# Side-chain swaps in an antibody against an Actinomadura DUF4351 protein

The target was a DUF4351 domain-containing protein from Actinomadura: MKTESRWYSETANAWIAEGEIKGEIRILFRILANRGIELTEEQRRRIDECMDPELVEAWADRALTVSTADELFA

The starting antibody Fv, numbered sequentially along each chain, was: VH: EVQLVESGGGLVQPGGSLRLSCAASGFTSEYAYFHWVRQAPGKGLEWVASIRVYRGDTYYADSVKGRFTISADTSKNTAYLQMNSLRAEDTAVYYCARLDLDLSKFRRSEYWGQGTLVTVSS VL: DIQMTQSPSSLSASVGDRVTITCRASQSIGYYLAWYQQKPGKAPKLLIYSASILYSGVPSRFSGSRSGTDFTLTISSLQPEDFATYYCQQFYSSSGNYGTFGQGTKVEIK

Binding was never measured; all structures and outcomes here were computed predictions.

## Step 1: heavy-chain F106Y and light-chain Y32R

Heavy-chain Phe106 in CDR-H3 lay against the target's Arg46, Ile47, Trp59 and Phe73, and light-chain Tyr32 in CDR-L1 against its Pro53. With tyrosine and arginine in their places, predicted binding improved, and this design became the reference, the best so far and the basis for further swaps.

Tyr106 kept those contacts except Ile47. Arg32 stayed on Pro53 and added salt bridges to target Glu24 and Glu54. Charge pairing may have helped, but neither swap was isolated.

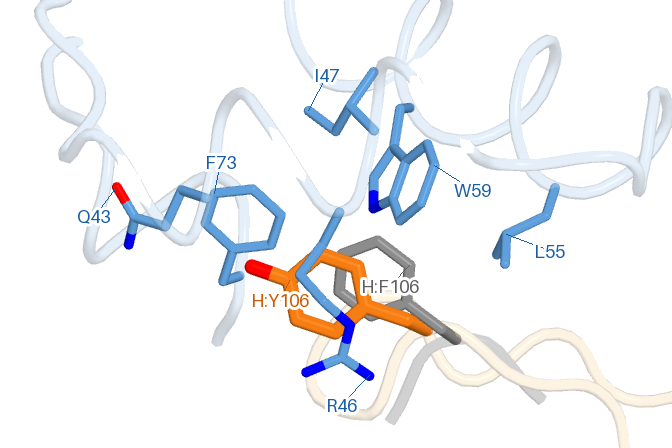
Heavy-chain F106Y near target Arg46, Ile47, Trp59 and Phe73, with the old side chain gray, the new one orange and target residues blue. These views use one predicted model apiece and draw its polar contacts as dashes; some don't hold up in repeat predictions, and the text doesn't count them.

## Step 2: heavy-chain K105L and Y106F

In CDR-H3, Lys105, which grazed target Arg46, became leucine, while Tyr106, on target Arg46, Trp59 and Phe73, reverted to phenylalanine. The pair was predicted to bind worse than the reference.

Phe106 regained target Ile47 and Leu105 remained peripheral, but heavy-chain Leu103 lost target Leu55. Either the missing charge or the missing hydroxyl could have been responsible.

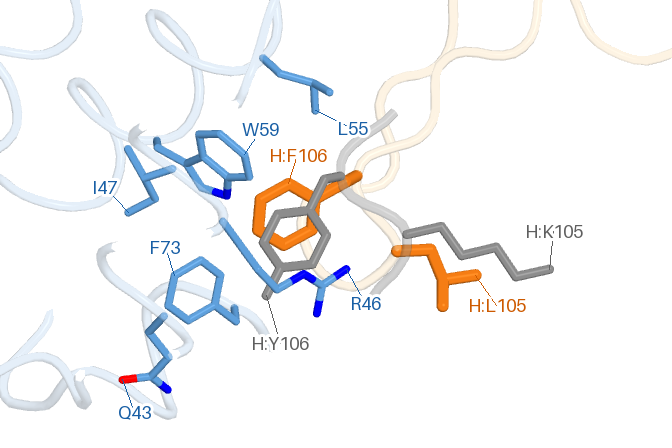
Heavy-chain K105L and Y106F with target Arg46, Ile47, Trp59 and Phe73.

## Step 3: heavy-chain R108L

Arg108 in CDR-H3 formed salt bridges with target Asp52 and Glu54. Swapping it for leucine was expected to reduce affinity sharply.

The variant could not be placed reliably on the target. Leucine cannot pair with carboxylates, so this acidic patch probably lost an important partner.

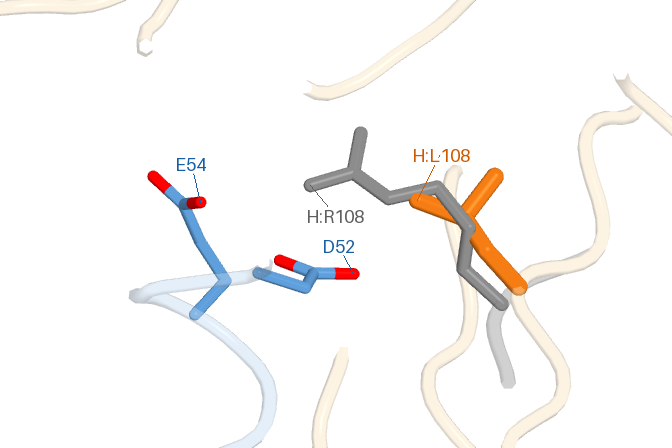
Heavy-chain R108L, overlaid on the earlier pose, beside target Asp52 and Glu54.

## Step 4: light-chain Y31M and Y49K

Tyr31 in CDR-L1 rested on target Met51, and framework Tyr49 on target Asp52. Their replacement by methionine and lysine was predicted to be harmful.

Met31 only brushed target Gly19. Lys49 formed a salt bridge to target Glu54, but light-chain Arg32 lost its own, suggesting that aromatic packing had been given up merely to relocate a charge pair.

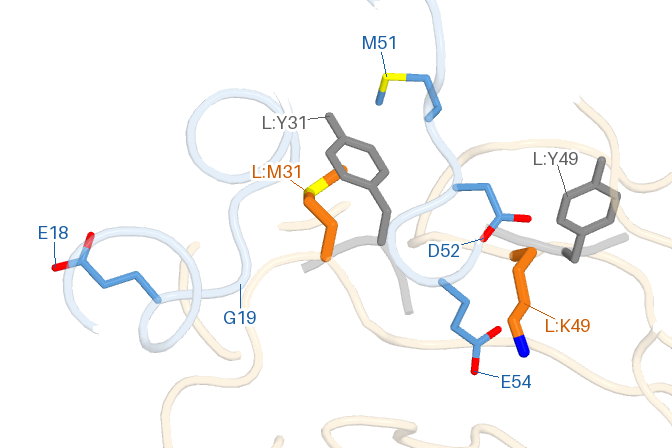
Light-chain Y31M and Y49K with target Gly19, Met51, Asp52 and Glu54.

## Step 5: heavy-chain Y106D and R108T

Aspartate replaced Tyr106, which covered target Arg46, Trp59 and Phe73, and threonine replaced Arg108, the partner of target Asp52 and Glu54. Predicted binding was greatly reduced.

Asp106 paired with Arg46 and still touched Trp59, while Thr108 offered only a hydrogen bond to Asp52. Losing the arginine was a likely cause, although the added negative charge may have contributed.

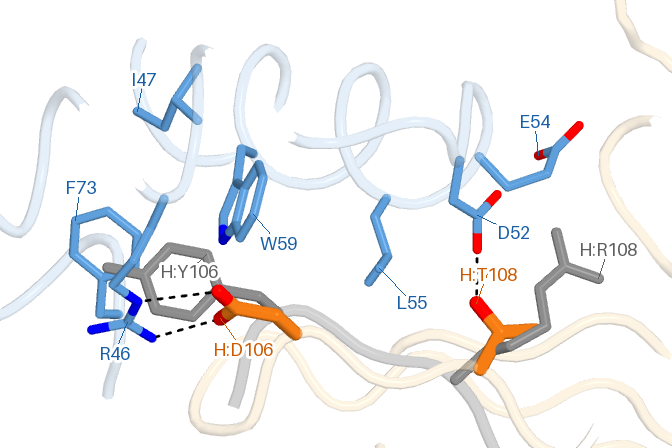
Heavy-chain Y106D and R108T among target Arg46, Asp52, Glu54 and Trp59.

## Step 6: heavy-chain Y54D

Tyr54 in CDR-H2 leaned on Ala58 and Asp61 in a target helix. Aspartate here was expected to hurt.

Asp54 made no lasting contact, and a new salt bridge from heavy-chain Arg52 to Asp61 did not compensate. The short, acidic side chain probably both forfeited packing and suited this acidic surface poorly.

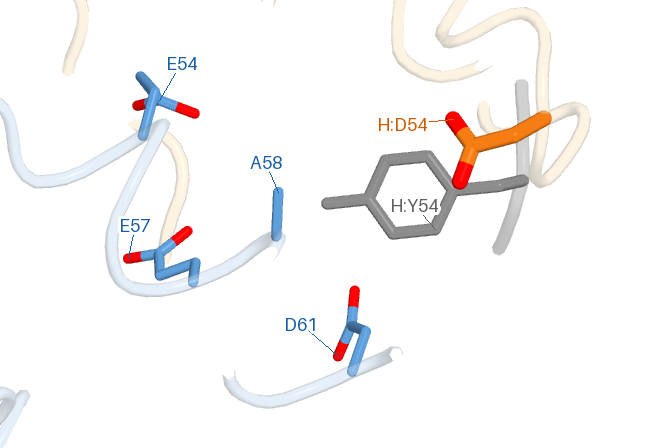
Heavy-chain Y54D opposite target Glu57, Ala58 and Asp61.

## Step 7: heavy-chain Y54K and R108K

Lysines replaced both Tyr54, on target Ala58 and Asp61, and Arg108, paired with target Asp52 and Glu54. The variant was predicted to bind far worse.

No dependable pose emerged. Lysine may be a poor substitute for arginine's broad, hydrogen-bonding guanidinium group, but the simultaneous loss of the tyrosine left this uncertain.

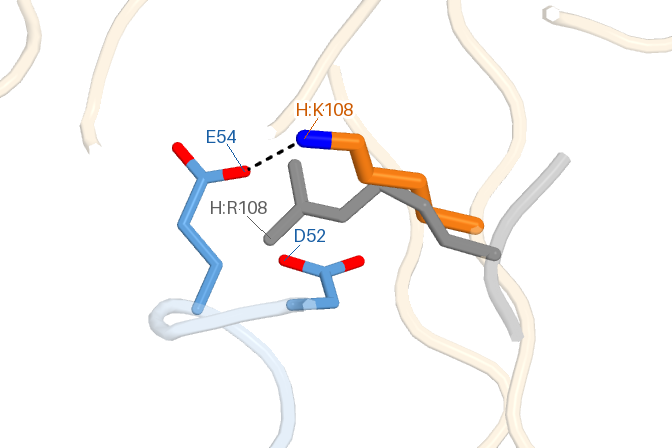
Heavy-chain R108K beside target Asp52 and Glu54.

## Step 8: heavy-chain S104T

Ser104 in CDR-H3 lightly touched Phe73 and Ala74 at the target's C-terminus. With threonine, predicted binding was reduced.

Thr104 gained a hydrogen bond to the Phe73 backbone, so the contacts did not explain the result. A branched side chain may have fitted the loop less well.

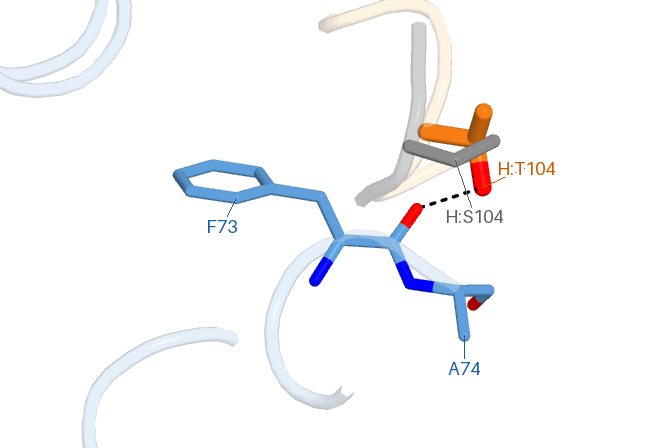
Heavy-chain S104T near target Phe73 and Ala74.

## Step 9: light-chain Y49V and S94R

Framework Tyr49, lying against target Asp52, became valine, and Ser94 in CDR-L3, which had no stable partner, became arginine. Together they were expected to reduce affinity.

Neither new residue engaged the target steadily. Lost tyrosine packing, shared with step 4, was a plausible but unisolated cause.

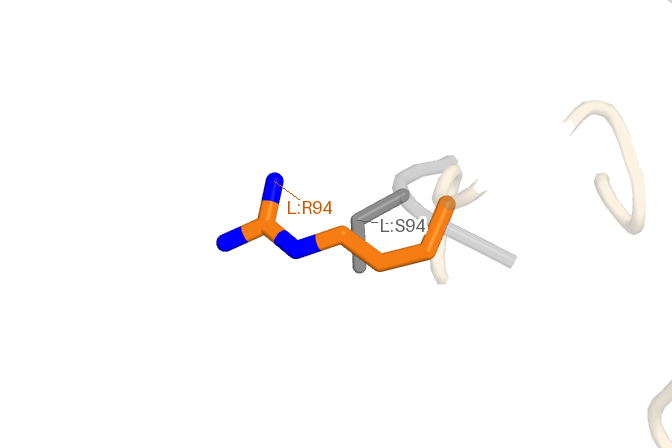
Light-chain S94R, with the old binder overlaid on the new pose and no target residue close enough to draw.

## Step 10: heavy-chain Y106A

Tyr106, against target Arg46, Trp59 and Phe73, was trimmed to alanine. The swap was predicted to be harmless but brought no clear gain, so the reference kept tyrosine.

Ala106 still met Arg46 and Trp59. New hydrogen bonds, from heavy-chain Ser104 to the Phe73 backbone and heavy-chain Tyr31 to target Arg62, may have offset the missing ring.

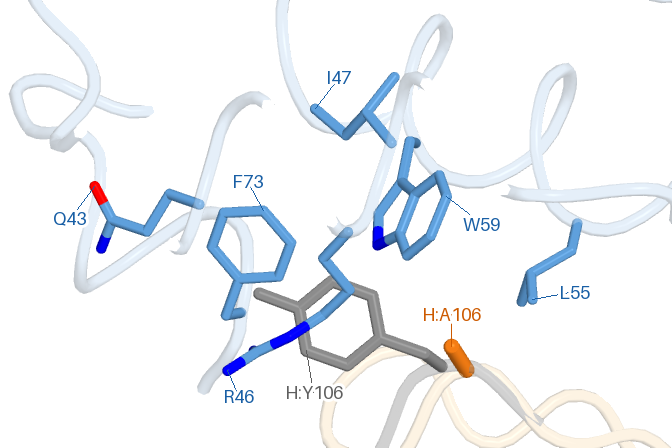
Heavy-chain Y106A with target Arg46, Trp59 and Phe73.

## Step 11: heavy-chain S104G

Ser104, at the fringe of target Phe73 and Ala74, became glycine. This was expected to enhance affinity, and the variant became the reference.

Gly104 only skimmed Phe73, and no new contact accounted for the gain. Glycine's small size or backbone freedom may have let the loop settle more comfortably.

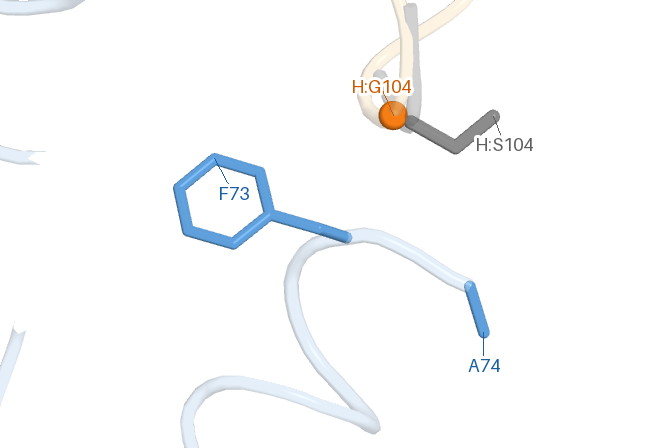
Heavy-chain S104G near target Phe73 and Ala74.

## Step 12: heavy-chain R108I

Arg108, still bridging target Asp52 and Glu54, became isoleucine. The swap was predicted to be very harmful.

Ile108 scarcely reached target Asp52 and Leu55, while heavy-chain Tyr54 and Leu103 lost their packing on target Ala58 and Leu55, respectively. The arginine thus appeared to help seat neighboring residues as well as supply charge.

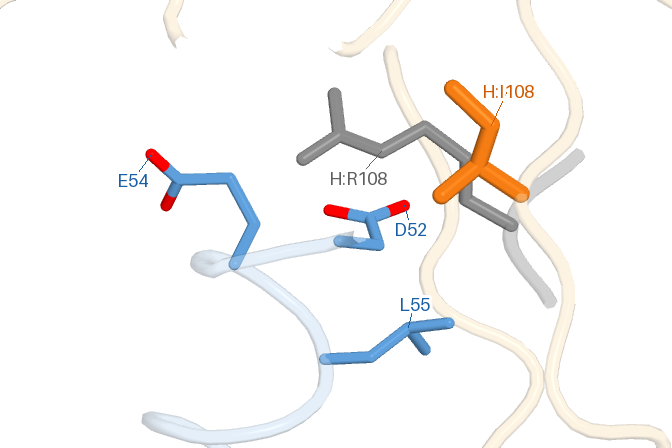
Heavy-chain R108I beside target Asp52, Glu54 and Leu55.

## Step 13: light-chain I53T and S93R

Threonine replaced Ile53 in CDR-L2, which grazed target Met51, and arginine replaced Ser93 in CDR-L3, which had no persistent contact. The design was predicted to bind better and became the reference.

Thr53 remained marginal, whereas Arg93 formed salt bridges with target Glu54 and Glu57. Glu54 gained a hydrogen bond from heavy-chain Tyr33 but lost its bridge to heavy-chain Arg108, and light-chain Arg66 paired with target Glu20. The contacts pointed toward better charge matching, although neither swap was tested alone.

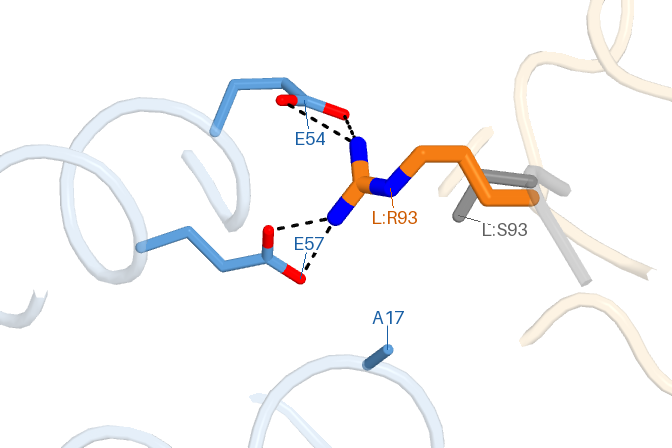
Light-chain S93R with target Ala17, Glu54 and Glu57, the old binder overlaid on the new pose.

## Step 14: heavy-chain G104R

Gly104, in faint contact with target Phe73, became arginine. Predicted binding fell steeply.

Arg104 only brushed target Phe73 and Ala74. Heavy-chain Glu30 gained a salt bridge to target Arg62, while light-chain Arg66 lost target Glu20. Together with the serine and threonine results, this suggested that the position tolerated bulk poorly.

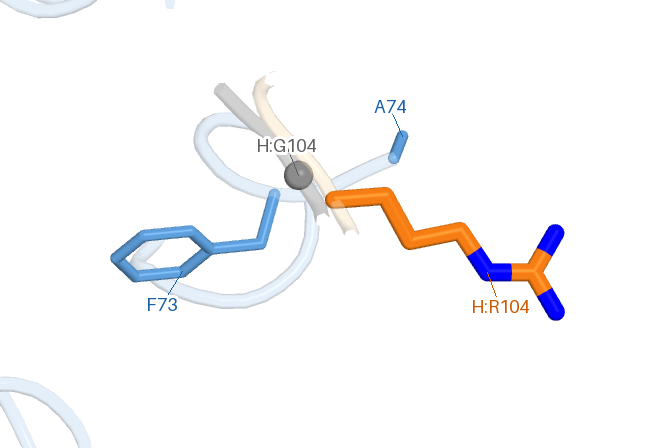
Heavy-chain G104R near target Phe73 and Ala74.

## Step 15: heavy-chain S109L and E110S

Ser109 and Glu110 in CDR-H3, neither in steady contact with the target, became leucine and serine. Predicted binding was essentially unchanged, and the reference stood.

Both new residues stayed off the interface, probably explaining the tolerance. Heavy-chain Leu101 gained contact with target Ala58, while light-chain Arg32 and Arg66 lost their bridges to target Glu24 and Glu20.

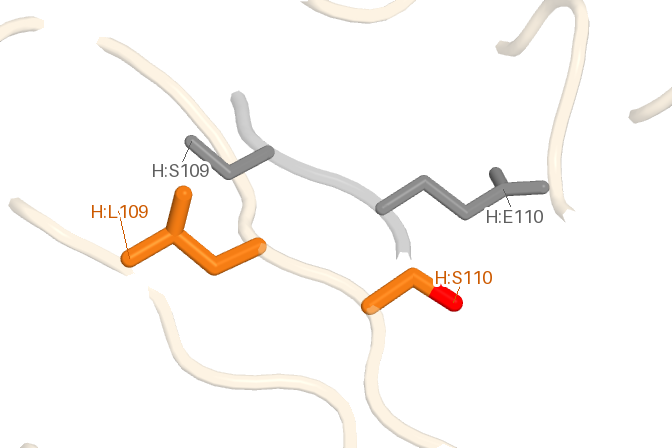
Heavy-chain S109L and E110S, with no target residue close enough to draw.

## Step 16: heavy-chain R107K and light-chain R32H

Heavy-chain Arg107 in CDR-H3, just touching target Leu55, became lysine. Light-chain Arg32, by then bridging target Glu24 and Glu57 while resting on Pro53, became histidine. The pair was predicted to be roughly neutral and was not carried forward.

Lys107 stayed peripheral, and His32 kept only Pro53. The Arg32 salt bridges seemed dispensable here, perhaps because light-chain Arg93 already engaged Glu57.

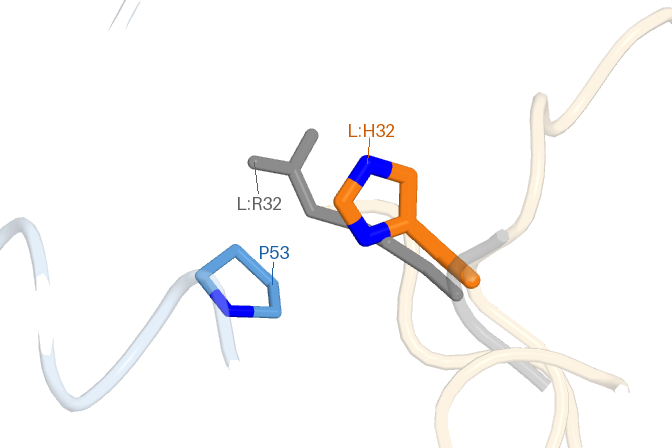
Light-chain R32H against target Pro53, the old binder overlaid on the new pose.

## The final design and the target's preferences

The best design, from step 13, carried heavy-chain S104G and F106Y with light-chain Y32R, I53T and S93R. It was predicted to bind far better than the start, with a confidently modelled interface.

Its sequence was: VH: EVQLVESGGGLVQPGGSLRLSCAASGFTSEYAYFHWVRQAPGKGLEWVASIRVYRGDTYYADSVKGRFTISADTSKNTAYLQMNSLRAEDTAVYYCARLDLDLGKYRRSEYWGQGTLVTVSS VL: DIQMTQSPSSLSASVGDRVTITCRASQSIGYRLAWYQQKPGKAPKLLIYSASTLYSGVPSRFSGSRSGTDFTLTISSLQPEDFATYYCQQFYRSSGNYGTFGQGTKVEIK

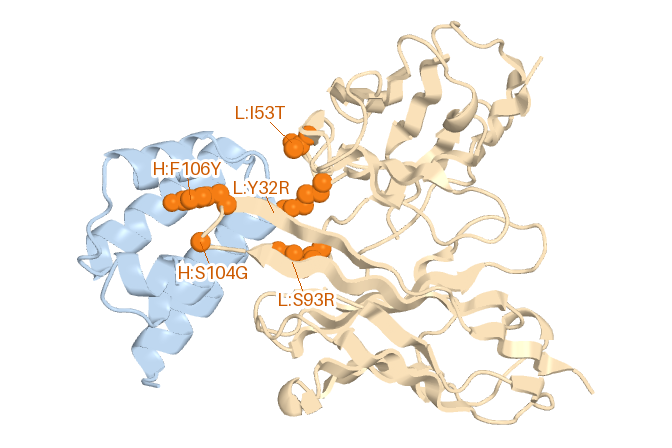
The final complex, with the target pale blue, the binder pale orange and side chains differing from the start as orange spheres.

The predictions favored arginines facing the target's acidic Asp52, Glu54 and Glu57. Heavy-chain Arg108 had the strongest support, since every variant lacking it fared far worse. Light-chain Arg32 and Arg93 each arrived in a favorable pair, although Arg32 later appeared replaceable. Heavy-chain Arg52 and Arg55, never varied, extended the charge pairing along target Glu57 and Asp61.

Around these charges, the predictions favored aromatic packing by heavy-chain Tyr54 and, less certainly, light-chain Tyr49. Heavy-chain Tyr31, Tyr33, Leu101 and Leu103 covered the target helix from Glu54 to Arg62 but went untested. Heavy-chain position 106 accepted tyrosine or alanine, whereas position 104 did best as glycine. On the heavy chain, the swaps to avoid were those that removed Arg108, put an acid at position 54 or added bulk at position 104.